Design review of a minibinder against a cyanobacterial phosphatase

The target was a TIGR01244 family phosphatase from Cyanophyceae, possibly a single domain of a larger protein. The site lay across a helical stretch of the target and the loops beside it, where nonpolar side chains sat among charged ones. The binder was an 84-residue miniprotein of three helices.

Target sequence: MVQPKALADDFSVSPQLTEADFAELAAAGYKTVINNRPDGEEPGQLTAAAAQQLAQAQGLNYVHIPVKMPELTPAIVDQFSAAMADNPGPILAHCKSGTRSCLLWTLVAAKHNTMPLEELMQHTAQSGYDLTRMRPLIEQYINAG

Starting binder sequence: QNERDELERAFERKERLFRRVFKEAAEEEPDRKFFREMRRKFERFFRLFRRLLKRGLKRKELRKLFEEIKEYFRIFLSYRFRDD

A model of the two together, with the target as the first chain:
């Protein structure tokens, strides 16, 4: 049973989805799934191709924007931002634990100056995602721009 | 030249980022053997890059070394965030 953690109106994150979760997300009113997990991180991991078919069968939009932490770039953050803007909400984004999806949301929010970084990180921690270990990466992203 | 200056600035940004990420990892990660070895390796790379830059080596050679530095940083980050 998936238990999404809301980060904003119409945007939530979760750990890896199972096959059964797609029908549940559709029943809960979600319209879009964004998968931030590269295929093959774990044995038996549901592939993006299979997940896309499951999502389509439920009428969900499906977007695969795989992220490995060493390969995070402003272009990937922009791609994620565009996916959030171009797809109907409510949106559920996931990776393995939800942390990478939460990080991407945080970087988009920081780029748009939605709130101060300290407030963003407190907000994500209250939602269950402690981004402290990633603070230098977040700051590098904000200060590079 | 502009390309050499951009490579130097990119190197400096990467070095600063590594030091910040590494400082946090060294304080928090219980398995310090991997991080000590990576610190030593990166310090050698940083010294070599500065030495070669000072000697005025060609852009191709500096870029090749910088790509190696980036690859080892990828390895470090993959290990650091292996559970996320």
């Amino acid at each position: 049973m998936v238990q999404p953690k809301a980060l904003a109106d119409d945007f939530s994150v979760s750990p890896q989805l199972t096959e059964a979760d797609f029908a549940e997300l559709a029943a809960a009113g979600y319209k879009t799934v964004i998968n931030n997990r590269p295929d093959g991180e774990e044995p038996g991991q549901l592939t993006a191709a299979a997940a896309q078919q499951l999502a389509q069968a439920q009428g969900l939009n499906y977007v695969h924007i795989p992220v490995k932490m060493p390969e995070l770039t402003p272009a990937i953050v922009d791609q994620f931002s565009a996916a959030m803007a171009d797809n109907p909400g409510p949106i559920l984004a996931h990776c393995k634990s939800g942390t990478r999806s939460c990080l991407l949301w945080t970087l988009v929010a920081a780029k748009h100056n939605t709130m101060p970084l300290e407030e963003l990180m407190q907000h994500t921690a209250q939602s269950g995602y402690d981004l402290t270990r990633m603070r230098p990466l977040i700051e590098q992203y904000i200060n590079a721009g | 030249q502009n390309e050499r200056d951009e490579l130097e600035r990119a190197f400096e940004r990467k070095e600063r980022l590594f030091r910040r990420v590494f400082k946090e990892a060294a304080e928090e990660e219980p398995d310090r053997k991997f991080f000590r070895e990576m610190r030593r390796k990166f310090e050698r790379f940083f010294r070599l890059f500065r030495r070669l830059l000072k000697r005025g080596l060609k852009r191709k050679e500096l870029r090749k070394l910088f790509e190696e530095i980036k690859e080892y940083f990828r390895i470090f980050l993959s290990y650091r965030f292996r559970d996320d």

On the target, the helical stretch ran from Thr132 to Gln140, and nearby lay Met69, Pro70, Glu71 and the segment from Lys96 to Arg100. The binder faced these with its first and third helices and its C-terminal tail. All structures and effects described here were computed, with each design judged at its predicted interface, and none was measured. Each mutant was made from the running best, initially the starting design, and compared with it.

Mutant 1. Three binder residues changed: Arg13 to Ser, Glu24 to Gln and Arg74 to Trp. Arg13 had grazed the target's Gln140, Glu24 had rested against its Arg133, and Arg74 had lain against its Pro70 while forming a salt bridge with Glu71. Predicted binding was sharply reduced, and the model could not place the mutant reliably. Lost charge near Arg133 or a bulky indole beside Pro70 might have been responsible, but the mutations could not be separated.

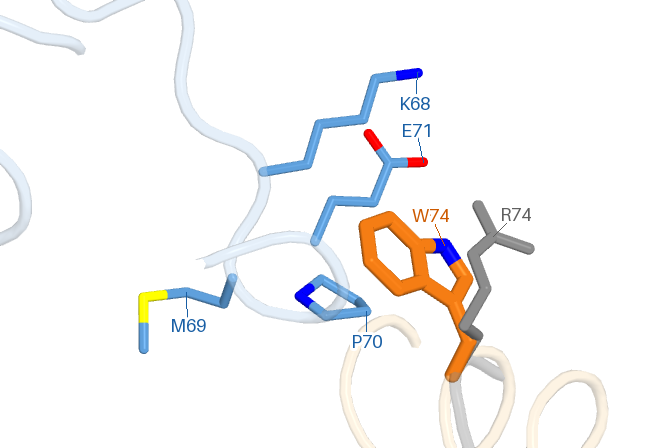
Arg74 to Trp, overlaid on the earlier design's pose near target Lys68, Met69, Pro70 and Glu71, with the old side chain gray, the new one orange and target residues blue. In every panel, a dashed line is a polar contact in that particular model; the text goes by what most predictions agree on, which may be fewer bonds.

Mutant 2. The binder's Val21, which sat against target Pro136, became Leu, and Arg82, a tail residue at the edge of target Lys96, also became Leu. This mutant was predicted to bind far worse. No dependable arrangement of the complex emerged. A longer side chain may have crowded the rigid proline ring, although the loss of a polar tail residue could also have mattered.

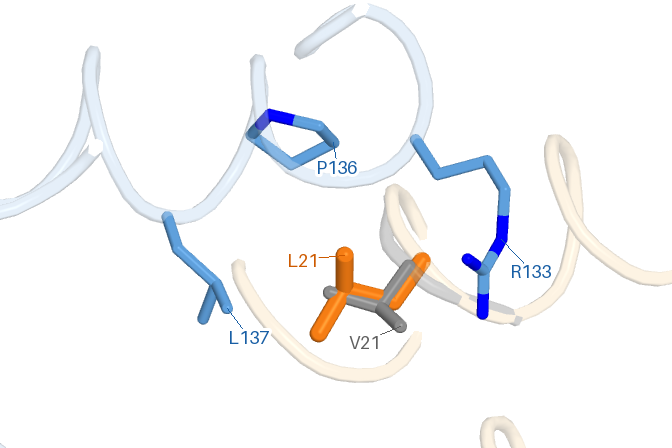
Val21 to Leu, superposed on the earlier design's pose, with target Arg133, Pro136 and Leu137.

Mutant 3. Leu17 to Val was paired with Arg80 to Glu. Leu17 had nestled among the target's Pro136, Leu137 and Gln140, while Arg80 had lain along target Arg133 and shared a backbone hydrogen bond with it, despite their like charges. Predicted affinity fell steeply, and the binding geometry became uncertain. Placing an acid near Arg133 might look attractive, but any benefit was perhaps outweighed by shortening both side chains.

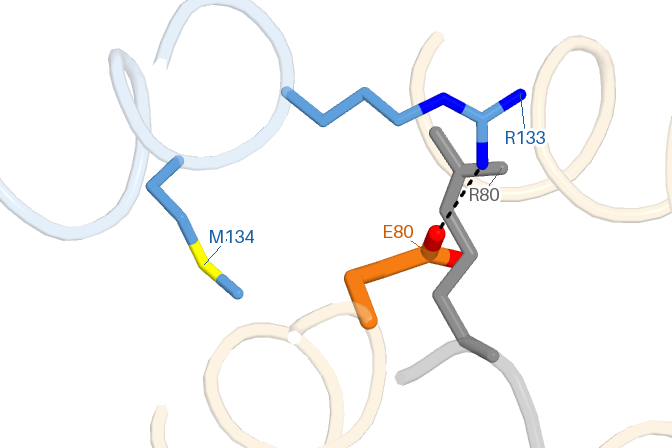
Arg80 to Glu, shown with target Arg133 and Met134.

Mutant 4. The mutations were Glu24 to Ile, at the contact with target Arg133, and Arg74 to Lys, at the contact with target Pro70 and Glu71. The pair was predicted to impair binding severely, leaving no trustworthy pose. Lysine kept the positive charge, whereas isoleucine put a branched hydrocarbon where an acid had faced an arginine. That made position 24 the likelier cause on chemical grounds.

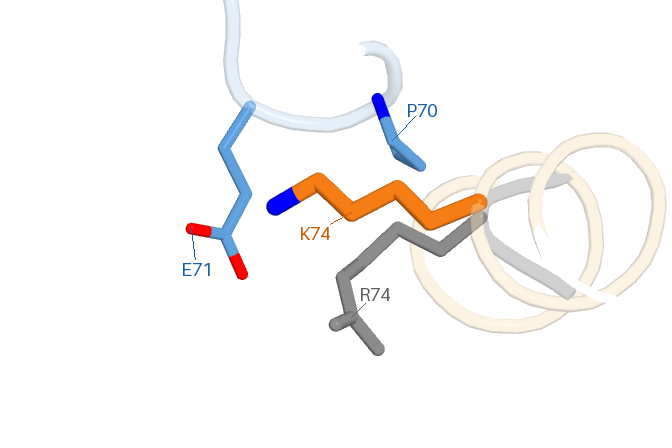
Arg74 to Lys, laid over the earlier design's pose beside target Pro70 and Glu71.

Mutant 5. This combined Phe35 to Leu, Ser78 to Gly and Phe81 to Tyr. Phe35, in the second helix, had made no consistent target contact, Ser78 had brushed target Pro70, and Phe81 had sat among target Met69, Arg133, Met134 and Leu137. The mutant was less likely to bind, by the model, and its placement was unresolved. Tyrosine may have pushed a hydroxyl into largely nonpolar surroundings, while glycine could have loosened the third helix and Leu35 could have altered the binder's own packing.

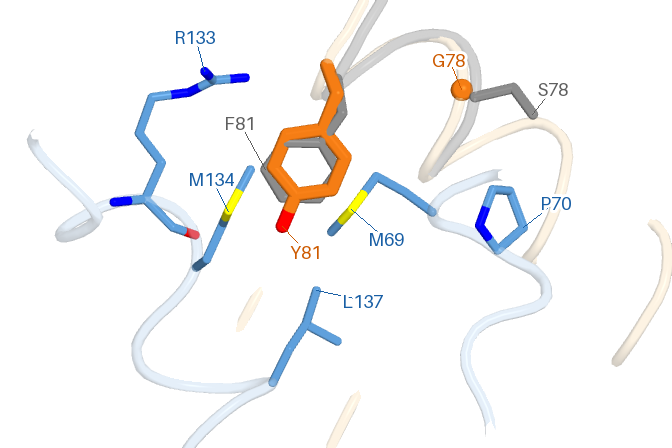
Phe81 to Tyr and Ser78 to Gly, overlaid on the earlier design's pose, with target Met69, Pro70, Arg133, Met134 and Leu137.

Mutant 6. Arg13 to Asn, at the fringe of target Gln140, accompanied Arg74 to Lys, where the arginine had met target Pro70 and Glu71. Predicted binding was improved, and this became the running best with both mutations carried forward. Asn13 still only skimmed Gln140, and Lys74 stayed against Pro70 without the salt bridge to Glu71. These contacts did not explain the gain, but they showed that the bridge was dispensable here. The tolerance of Lys74 also strengthened the suspicion that Ile24 had harmed mutant 4.

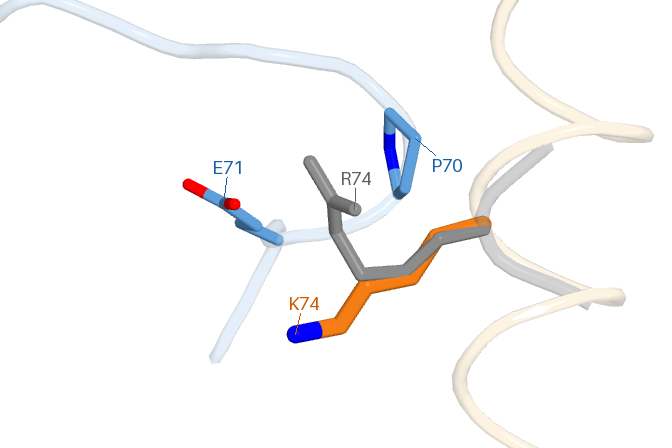
Arg74 to Lys, shown with target Pro70 and Glu71.

Mutant 7. The binder took Leu17 to Phe, Phe81 to Leu and Asp83 to Leu. Leu17 had touched target Pro136, Leu137 and Gln140, Phe81 had touched Met69, Arg133, Met134 and Leu137, and Asp83 had lightly met Lys96 and Ser97. The mutant was predicted to bind much worse, with no credible docking. Exchanging leucine and phenylalanine kept both positions hydrophobic, so their shapes may have mattered, though removing the tail's acid was another possible cause.

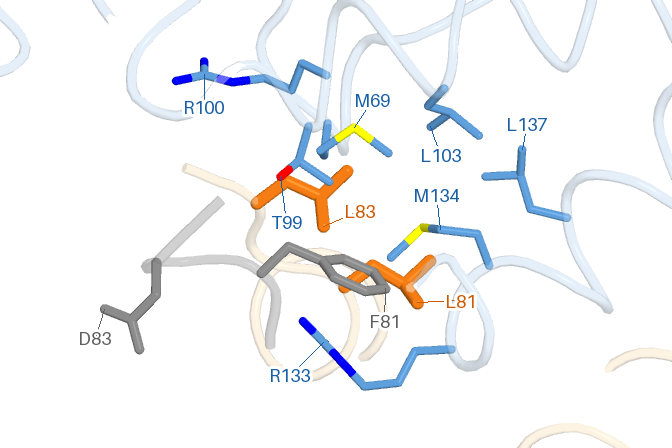
Phe81 to Leu and Asp83 to Leu, with target Met69, Thr99, Arg100, Leu103, Arg133, Met134 and Leu137.

Mutant 8. Val21 to Thr altered the binder's contact with target Pro136, and Arg82 to Gln altered its slight contact with target Lys96. Predicted affinity dropped greatly, and the model settled on no clear pose. Threonine resembles valine in shape but replaces a methyl with a hydroxyl, probably a poor match for a proline ring. As in mutant 2, however, position 82 had changed too, so Val21 could not be singled out.

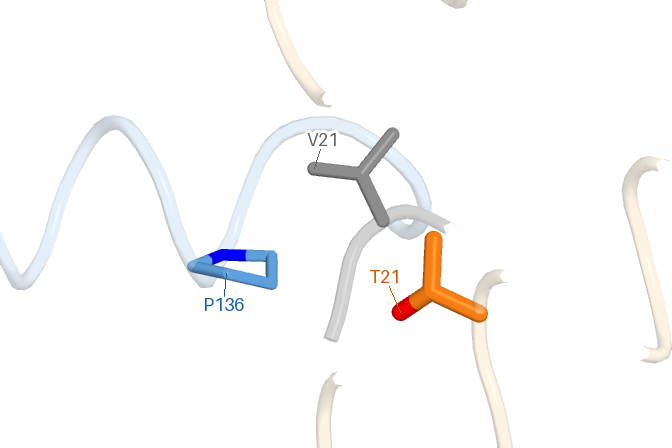
Val21 to Thr, shown with target Pro136.

Mutant 9. Leu17 to Asp and Val21 to Ala changed neighboring turns of the first helix. Both original residues had covered target Pro136, with Leu17 also reaching Leu137 and Gln140. The mutant was far less likely to bind, by the model, and could not be positioned with confidence. Alanine offered less surface, and aspartate brought a charge to a nonpolar patch, so together they probably dismantled this hydrophobic contact.

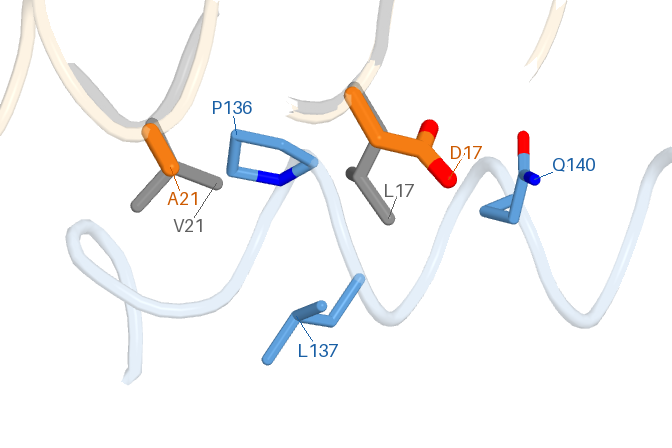
Leu17 to Asp and Val21 to Ala, superposed on the earlier design's pose, with target Pro136, Leu137 and Gln140.

Mutant 10. Arg80 to His was made alone, at the residue that had lain along target Arg133 and shared a backbone hydrogen bond with it. Predicted binding was reduced. His80 kept the hydrogen bond and removed the like-charge pairing, but lost the packing against Arg133. Arginine's long side chain therefore seemed worth more than any repulsion cost, which also fitted the result with glutamate in mutant 3.

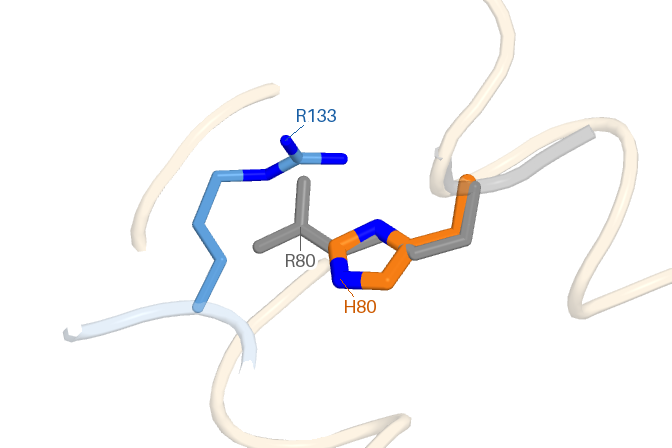
Arg80 to His, shown with target Arg133.

Mutant 11. The only mutation was Asp84 to Val, at the binder's C terminus. In the running best, Asp84 had touched target Thr99 and Met134, with a backbone hydrogen bond to Ser97 and a salt bridge to Arg133. The change was predicted to improve binding and was carried forward in the new running best. Val84 fitted against Met69, Thr99, Arg100 and Met134, and its backbone hydrogen bond now went to Arg100. Meanwhile, the binder's Asp83 took over the salt bridge with Arg133. Valine probably suited the two methionines better, while its neighbor preserved the charge pairing.

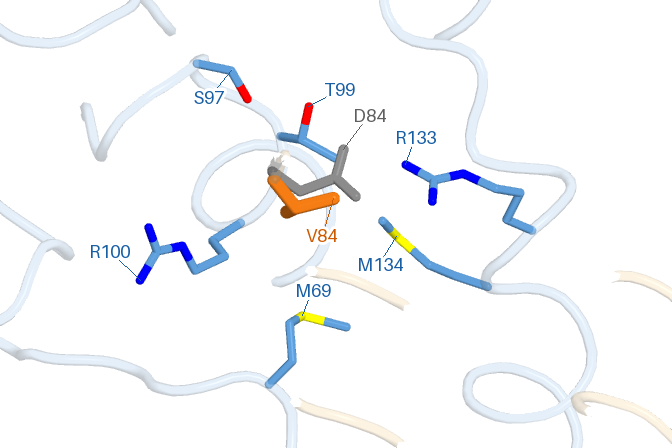
Asp84 to Val, with target Met69, Ser97, Thr99, Arg100, Arg133 and Met134.

Mutant 12. Arg16 to Lys changed a first-helix residue that had no persistent contact with the target. Predicted binding was essentially unchanged, and the running best stood. Lys16 also stayed clear of the target, as might be expected for a conservative exchange outside the interface.

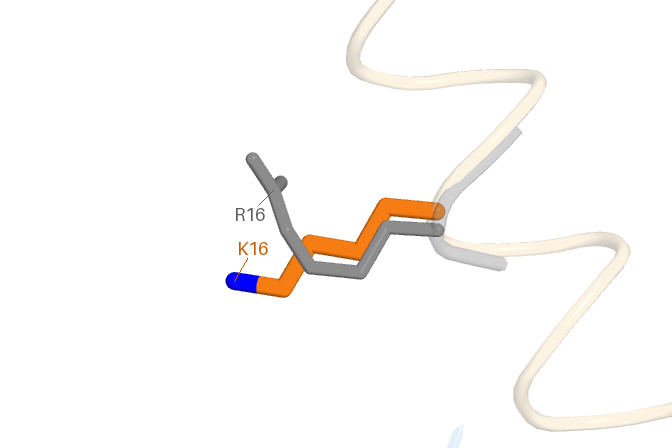
Arg16 to Lys, with no target residue near enough to be drawn.

Mutant 13. Arg20 to Ile, Phe81 to Met and Arg82 to Gln came together. Arg20 had rested on target Pro136 and formed a salt bridge with Glu139, Phe81 had lain among Met69, Arg133, Met134 and Leu137, and Arg82 had grazed Lys96. Predicted affinity fell heavily, and no reliable complex was obtained. Isoleucine could not supply the salt bridge, and flexible methionine may have filled the space less well than a flat ring, but no single mutation could be blamed.

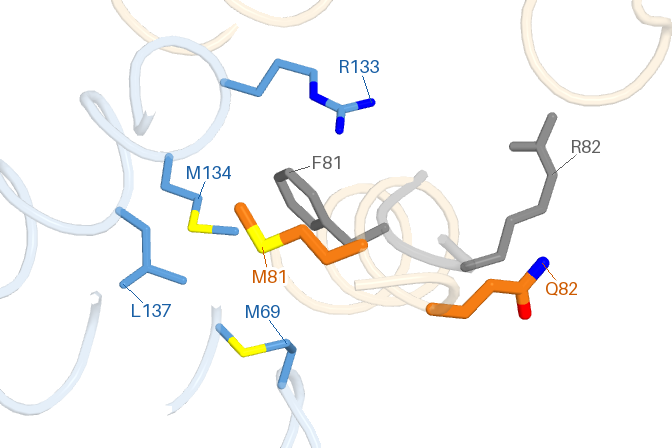
Phe81 to Met and Arg82 to Gln, with target Met69, Arg133, Met134 and Leu137.

Mutant 14. Arg16 to Lys was combined with Tyr79 to Arg, in the third helix. Neither original residue had touched the target consistently. The mutant was predicted to bind far worse. The new side chains also made no lasting contact, although the binder's Glu29 gained a salt bridge with target Arg133. Since Lys16 alone had been neutral, Arg79 was the probable cause. Direct contacts did not account for the loss, but Tyr79 may have helped hold the binder's helices in position.

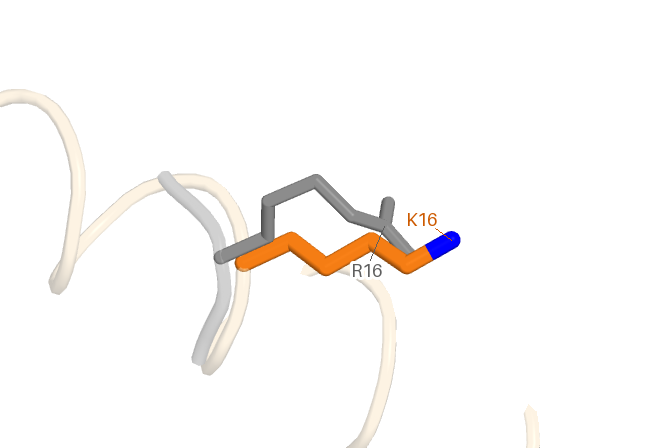
Arg16 to Lys, drawn without target residues because none lay close enough.

Mutant 15. The mutations were Glu6 to Arg, Met38 to Ile and Leu77 to Ile. Only Leu77 had been in steady contact with the target, against Pro70. Predicted affinity rose, and all three were carried forward in the new running best. Ile77 reached Met69 as well as Pro70, while Arg6 and Ile38 remained off the interface. The broader nonpolar contact was a plausible reason, though the other mutations might have helped through the binder's fold.

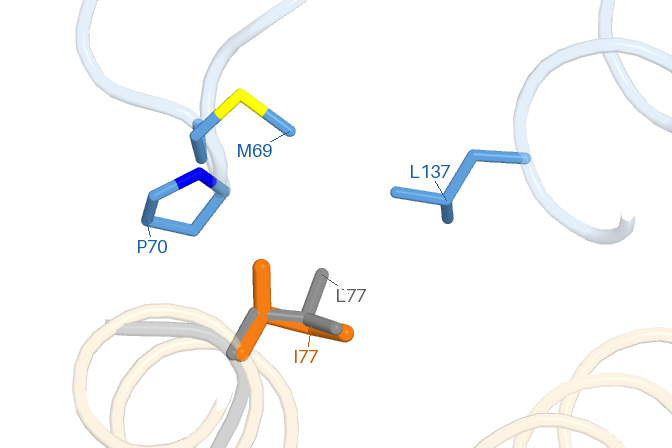
Leu77 to Ile, with target Met69, Pro70 and Leu137.

Mutant 16. Arg16 to Lys was paired with Leu57 to Lys, in a binder loop. Neither position had maintained contact with the target. Predicted binding stayed about the same, so neither mutation was kept. Both lysines remained away from the interface, which probably explained their small effect.

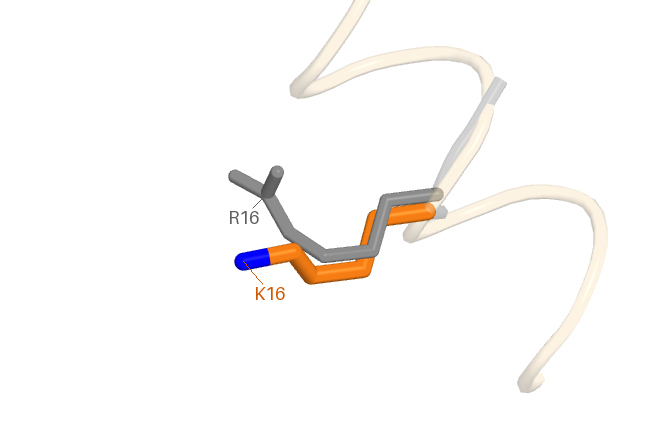
Arg16 to Lys, shown with no target residue within drawing range.

The best design overall was mutant 15, which had a confidently modelled interface and was predicted to bind far better than the start. It carried Glu6 to Arg, Arg13 to Asn, Met38 to Ile, Arg74 to Lys, Leu77 to Ile and Asp84 to Val.

Final binder sequence: QNERDRLERAFENKERLFRRVFKEAAEEEPDRKFFREIRRKFERFFRLFRRLLKRGLKRKELRKLFEEIKEYFKIFISYRFRDV

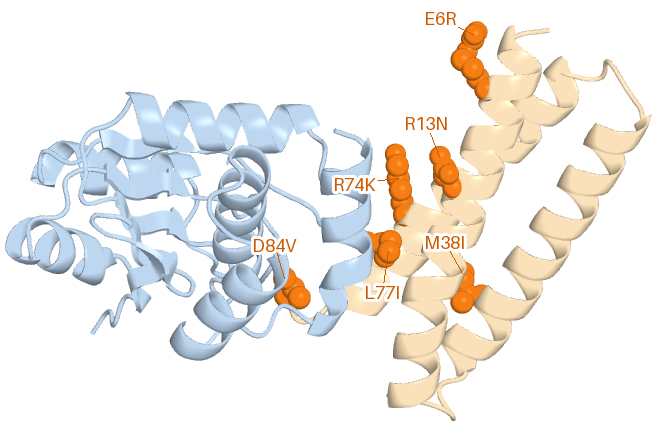
The whole final complex, with the target pale blue, the binder pale orange and side chains that differ from the start as orange spheres.

For this target, the predictions favored closely fitted nonpolar side chains bordered by salt bridges. On the binder's first helix, that meant Leu17 and Val21 over target Pro136, with Arg20 reaching Glu139. On the third, it meant Lys74, Ile77 and Ser78 around target Pro70, a long Arg80 along Arg133, and the Phe81 ring among Met69, Arg133, Met134 and Leu137. In the tail, they favored a small hydrophobic Val84 by the target's methionines and an acidic Asp83 to pair with Arg133.

The predictions argued against shortening Arg80 or placing arginine at position 79. They also disfavored mutants that changed the size or polarity of Leu17, Val21 or Phe81, or replaced Glu24 or Arg82, although those positions were only ever changed alongside others.